The target was a bacterial protein annotated as containing a yeast cell wall synthesis Kre9/Knh1-like N-terminal domain. Its site combined an extended, largely hydrophobic N-terminal stretch with a sheet surface bearing both nonpolar and charged side chains.

Target sequence: MTIKKIALLIMLTLALQAGDSYIRIEFPNGGEVLQTGSQVRIQWRSLGANGNVAILLFKSGEQYAIIAESTPNSGAYEWKITAAMPDSGQYRLRICLLKDLRVNDFSDRDFAIKK

Starting 94-residue minibinder: DIEDIAEEGREELEDFIRKAAKKVIKKANERLEEEYGDDDDDAPPLYLQIIVDEYEDDDDDDRPEWNINLDVFIIDPETGSPRILHSANVRYVD

Backbone model:
Amino acid sequence: MTIKKIALLIMLTLALQAGDSYIRIEFPNGGEVLQTGSQVRIQWRSLGANGNVAILLFKSGEQYAIIAESTPNSGAYEWKITAAMPDSGQYRLRICLLKDLRVNDFSDRDFAIKK
Amino acid sequence: DIEDIAEEGREELEDFIRKAAKKVIKKANERLEEEYGDDDDDAPPLYLQIIVDEYEDDDDDDRPEWNINLDVFIIDPETGSPRILHSANVRYVD
Repeated sequence: MTIKKIALLIMLTLALQAGDSYIRIEFPNGGEVLQTGSQVRIQWRSLGANGNVAILLFKSGEQYAIIAESTPNSGAYEWKITAAMPDSGQYRLRICLLKDLRVNDFSDRDFAIKK
Repeated sequence: DIEDIAEEGREELEDFIRKAAKKVIKKANERLEEEYGDDDDDAPPLYLQIIVDEYEDDDDDDRPEWNINLDVFIIDPETGSPRILHSANVRYVD
């Protein structure tokens, strides 16, 4: 097995200077109960966040799925929740600006996905 | 805040980050192997970005909480753009 090269870039950001730039998730933002197999419209707003975003699904603090690897920052994305999604109440959504990952947001609280 | 306590807190934070990074890099490398295969020597290198933010909980202002994002990404050779392979979000209380 060929070990892939790892280039380590550590960027420590102690104070976020995103006063000019932000992403804020509007839905799902916590407390919702979504159904597996359904389609929901992810919604967010942003300022100064030019370029594509990634939309990530976290489960218990770790990335569980990539909802969109790269999509225009339009403020909405249609998400088809796979029927195989595990039942859990510990999901969170994260949206990141790809050209500057410091511009990102997590849903404010956990939400649930259940059958 | 005394120097001895701060030094011990720093060591604990560094170890915590090291463990989280090792896990995130391993998961990202597994995904890269799924996309490029074990025998594709043209797979792009992995990059790790660690973003550390102070997280304040209204219930405890005496002990800072750190919100730590560990994002492993590639520069996609087809598009020239970053693409996240795996990410973790962890919190650390000093």

The binder met this site with a helix and three strands. All structures and binding effects were computed, with none measured. Each step edited the reference, the best design so far, and was compared with it.

Step 1, Q49Y/N69M/L85T, came out behind in the prediction. Binder Q49, on strand 1, had lain against target M11 and L101, and N69, on strand 2, against target R94. L85, on strand 3, had hydrogen-bonded to target Q63 through its backbone. The variant could not be placed reliably, leaving the cause open.

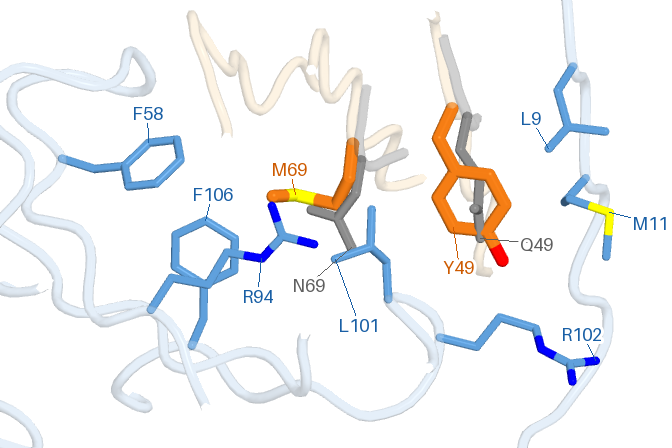
Q49Y and N69M near target M11, R94 and L101, with old side chains gray, new ones orange and target residues blue. In every panel, a dashed line is a polar contact in that particular model; the text follows the consensus of the predictions, so the two can differ.

Step 2, I25L/I50W/H86V, was predicted to impair binding greatly, and its placement was uncertain. Helix residue I25 had touched target I6, while I50 had only grazed target residues 9–12. Valine cannot reproduce the side-chain hydrogen bond from binder H86 to target E62, one possible cost.

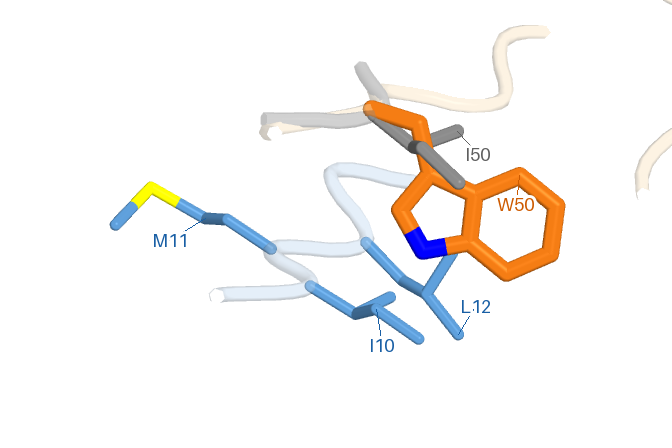
I50W laid onto the earlier design's pose, beside target I10, M11 and L12.

Step 3, D38E/H86F/S87A, was inferior by the score. Loop residue D38 had no stable contact, but binder H86 and S87 had hydrogen-bonded to target E62 and R94, respectively. Both replacements lack the necessary polar groups, though no dependable model showed which mattered.

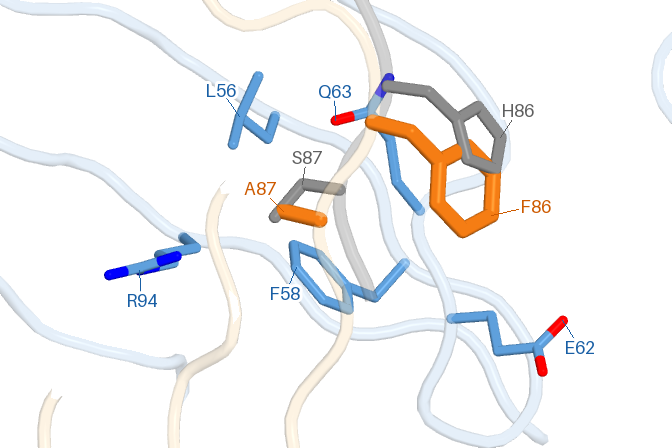
S87A and H86F near target F58, E62, Q63 and R94.

Step 4, D38S/L48F/D71E, gave a much weaker expected binder with no clear binding geometry. Binder L48 had rested on target L8 and paired backbones with L9, while D71 formed a salt bridge with target R94. Glutamate keeps that charge, so its extra length or phenylalanine's bulk may have interfered.

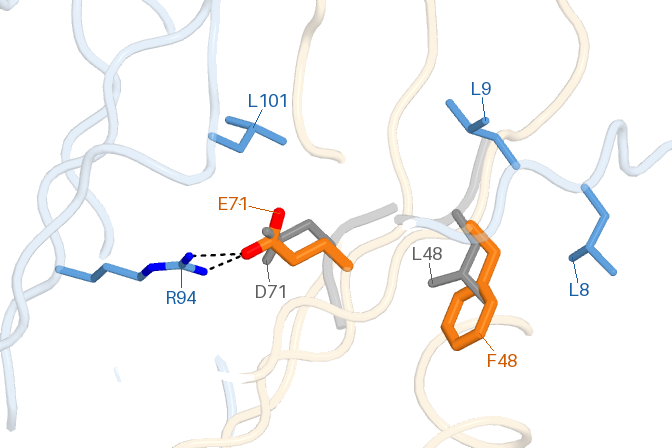
L48F and D71E near target L8, L9, R94 and L101.

Step 5, P82A/S87A/A88I, came out far ahead in the prediction and became the reference. All three edits lay on strand 3. Unlike proline, alanine has a backbone NH, and A82 now paired with target L98 and touched L101. A87 gave up the hydrogen bond to target R94 but met F58 and stayed paired with Q63. I88 reached target E62. Closer strand pairing and packing probably helped, and S87A, also present in step 3, was evidently tolerable here.

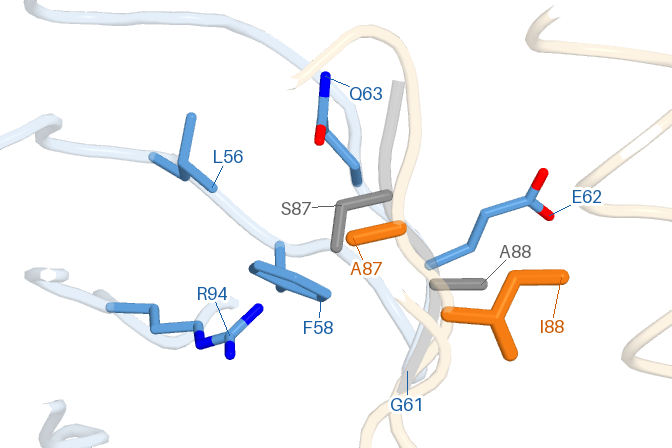
S87A and A88I near target F58, E62, Q63 and R94.

Step 6, L48N/Q49N/E54L, was far inferior by the score and yielded no trustworthy placement. In the reference, binder L48 lay against target I10, Q49 touched M11 and hydrogen-bonded to T13, and E54 had no lasting partner. Small polar asparagines may have covered this hydrophobic stretch poorly.

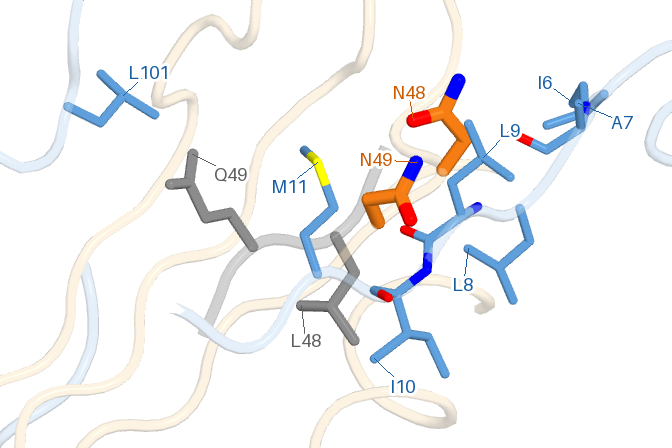
L48N and Q49N laid onto the earlier design's pose, beside target L9, I10 and M11.

Step 7, K23W/D38P/I84V, left predicted binding about level, so the reference stayed. On the helix, W23 replaced lysine's salt bridge to target E62 with a hydrogen bond. P38 merely brushed target K4. The smaller V84 kept target L101 but lost L56 and C96, suggesting some tolerance for looser packing.

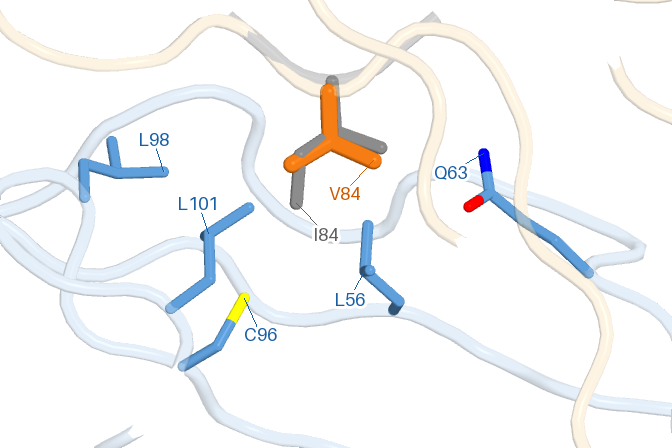
I84V near target L56, C96 and L101.

Step 8, N69W/F73M/I84F, fell far behind in the prediction. Binder W69 spread from target R94 onto F58 and F106, F84 added target A54, and M73 stayed on L101. Yet binder N29, P45 and Q49 lost contacts with the target's N-terminal stretch, so the added bulk may have shifted the binder.

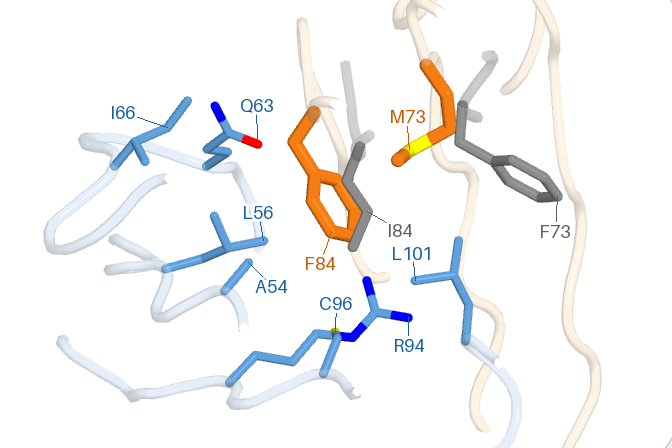
I84F and F73M near target A54, L56, C96 and L101.

Step 9, P44L/N69V/L85T, was expected to weaken binding sharply. Loop residue P44 had no regular partner. Valine put a nonpolar group where binder N69 had met target R94, and threonine altered a residue whose backbone bonded to target Q63. Without a credible model, the loss remained unexplained.

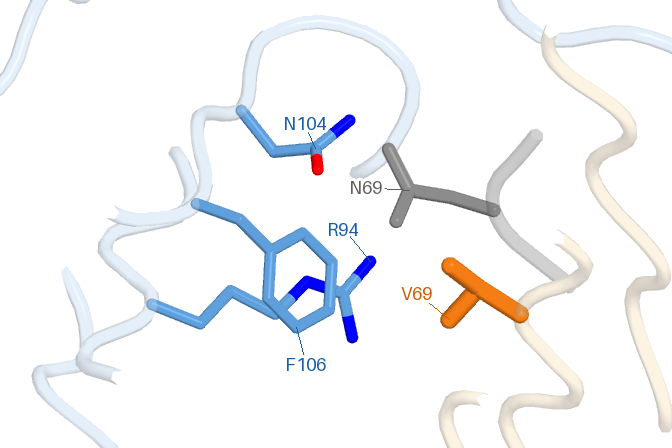
N69V near target R94, N104 and F106.

Step 10, R31V/I50S/N69Q, was much inferior by the score. Helix position 31 lost only faint contacts, and Q69 added target F106 to R94. Binder S50, however, lost isoleucine's packing against target L12 and its backbone pairing with T13, while neighboring Q49 also came loose. Strand 1 probably needed that nonpolar support.

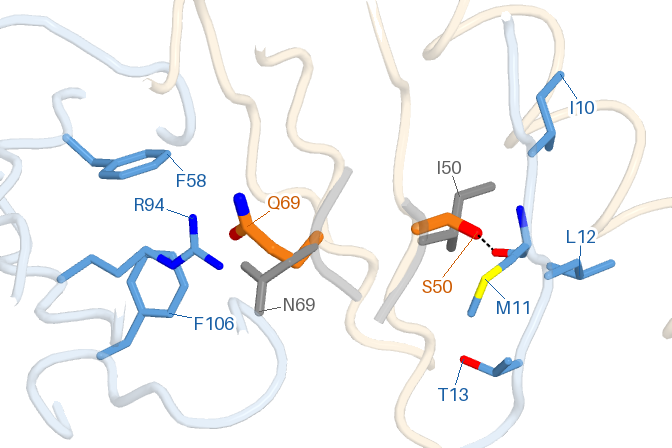
I50S and N69Q near target L12, T13, R94 and F106.

Step 11, D71N/R83K/I88K, was predicted to impair binding severely. Binder N71 reduced the salt bridge with target R94 to a hydrogen bond, and K83 lost arginine's salt bridge to target E69. K88 gained one with target E62 in place of isoleucine's packing, but this apparently did not compensate.

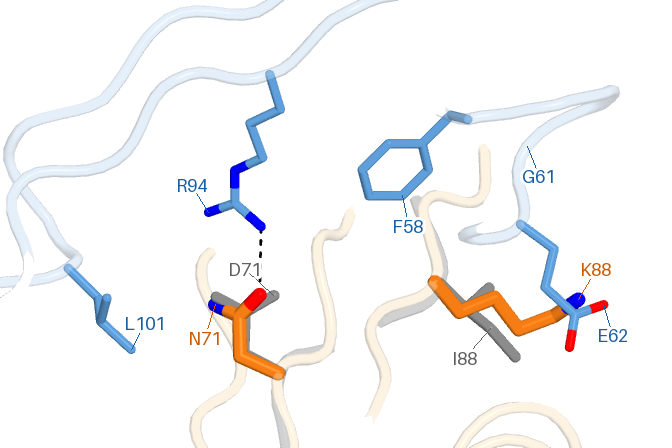
I88K and D71N near target E62, R94 and L101.

Step 12, N29D/R83M/L85E, produced a far weaker expected binder. Helix position 29 moved from target I3 to I6, uncharged M83 left target E69, and E85 kept its backbone bond to Q63. Binder Q49, I50 and V52 also lost hydrogen bonds to target T13, so the cost may have spread to strand 1.

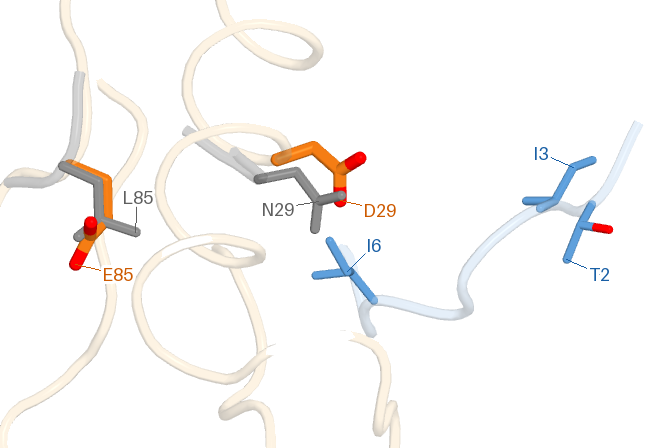
N29D and L85E, with target T2, I3 and I6.

Step 13, K27R/L46F/D57Y, scored about even and was not kept. Helix residue R27 turned a faint contact with target E62 into a salt bridge, F46 shifted from target I6 to L8, and loop residue Y57 stayed clear of the target. The extra charge pair brought no evident net gain.

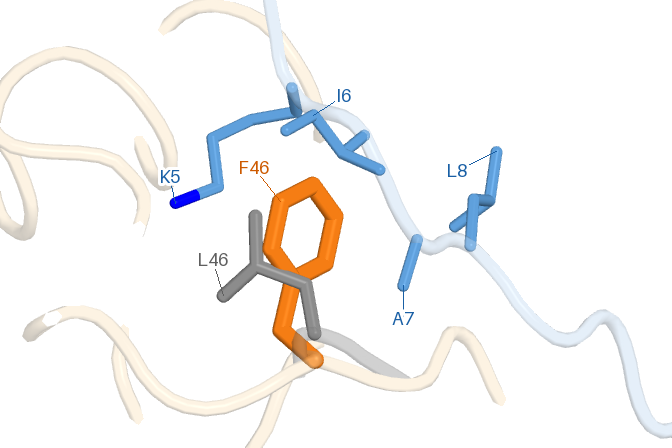
L46F near target I6, A7 and L8.

Step 14, H86F/I88A/R91K, came out far behind in the prediction. Binder F86 retained target Q63 but lost histidine's hydrogen bond and packing with E62, which A88 scarcely reached. K91 remained near the like-charged target R92. Losing both strand 3 holds on E62 was a plausible cause.

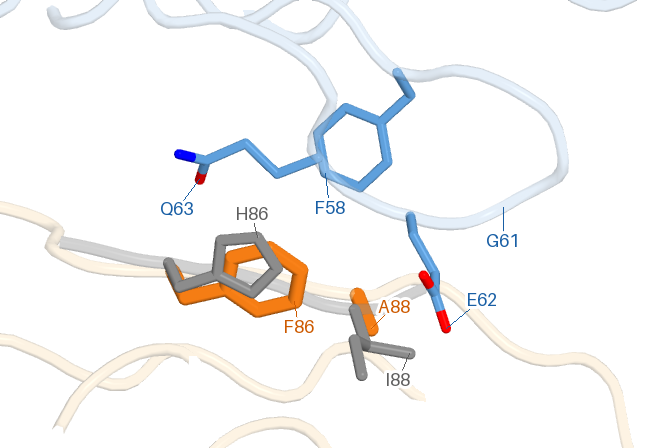
H86F and I88A near target F58, G61, E62 and Q63.

Step 15, L48F/Q49S/D71W, was predicted to bind much more weakly. Binder F48 lost pairing with target L9 and packing on I10, while S49 exchanged packing on M11 for a hydrogen bond to its backbone. W71 touched more of the target, including C96 and N104, but forfeited the R94 salt bridge. Broader contact apparently could not offset these losses.

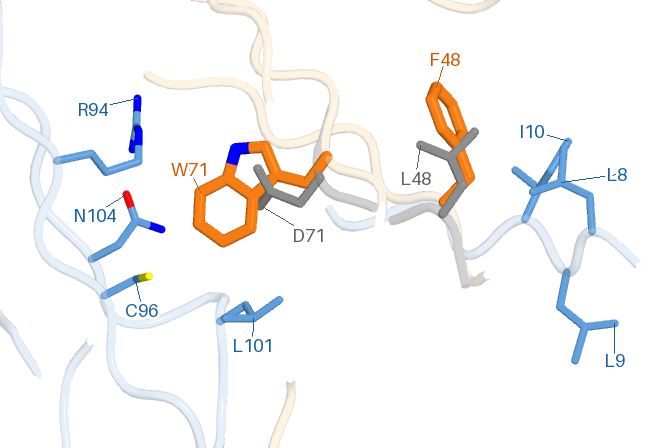
D71W and L48F near target L9, I10, R94 and C96.

Step 16, R18E/N69D/S81D, was superior by the score and became the reference. Helix position 18 stayed off the target, and D81 touched target L98 as serine had. Binder D69 gained a salt bridge to target R94, joining D71. That charge match, which methionine, tryptophan, valine and glutamine could not offer, was the likeliest contributor, though it was not tested alone.

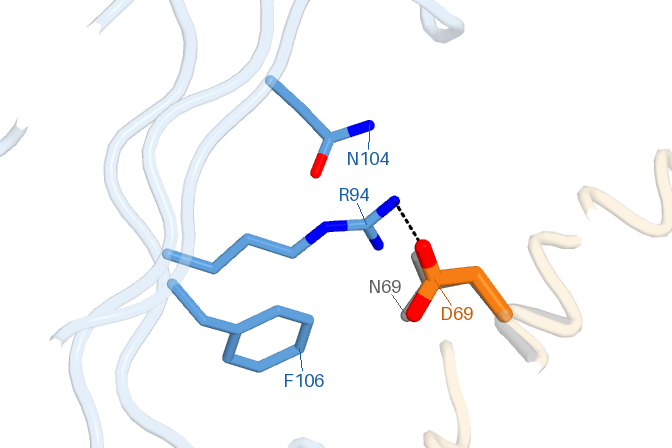
N69D near target R94, N104 and F106.

Step 17, K23R/I51T/A82Q, was predicted to improve binding and was kept. Binder R23 preserved the salt bridge to target E62, while T51 gave up packing on target A15, L101 and R102. Q82 retained pairing with target L98 and added hydrogen bonds to the backbone of K99 and L101. Its amide's hold on this loop may have outweighed the lost packing and the loss of binder R83's salt bridge to target E69.

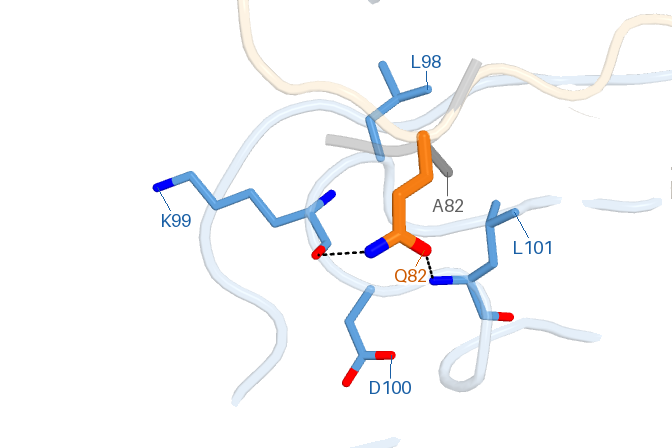
A82Q beside target L98, K99, D100 and L101.

This design, combining steps 5, 16 and 17, was the best overall. It came out far ahead of the start in the prediction, with a confidently modelled interface.

Final sequence: DIEDIAEEGREELEDFIEKAAKRVIKKANERLEEEYGDDDDDAPPLYLQITVDEYEDDDDDDRPEWNIDLDVFIIDPETGDQRILHAINVRYVD

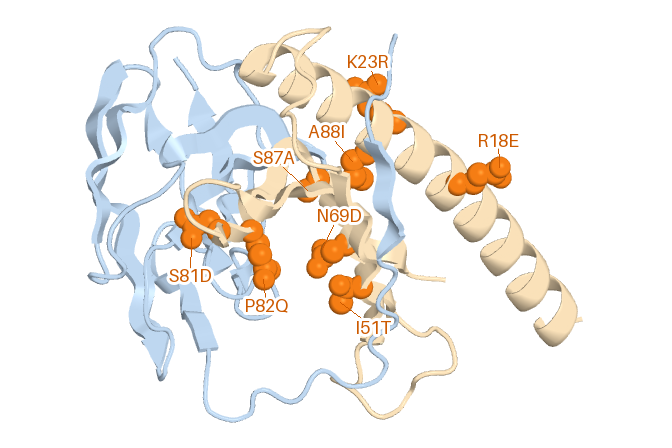
The final complex, with the target pale blue, the binder pale orange and side chains that differ from the start as orange spheres.

Because edits came in groups, the preferences at single positions remained inferences. The predictions favored a binder whose strand 3 paired with target G61, Q63 and L98. Suitable binder side chains were glutamine at 82 for the target's loop backbone, a medium aliphatic residue at 84 near L56 and L101, and alanine at 87 against F58. Binder H86 and I88, with a basic residue at 23, suited target E62. Aspartates at binder 69 and 71 matched target R94, and F73 covered L101.

The predictions disfavored aromatic bulk at binder 69 and 71, even when it added contacts, and the nonpolar replacements tried for H86. Every variant that altered binder L48, Q49 or I50 also fell behind, which argued for preserving strand 1's fit along the target's hydrophobic N-terminal stretch.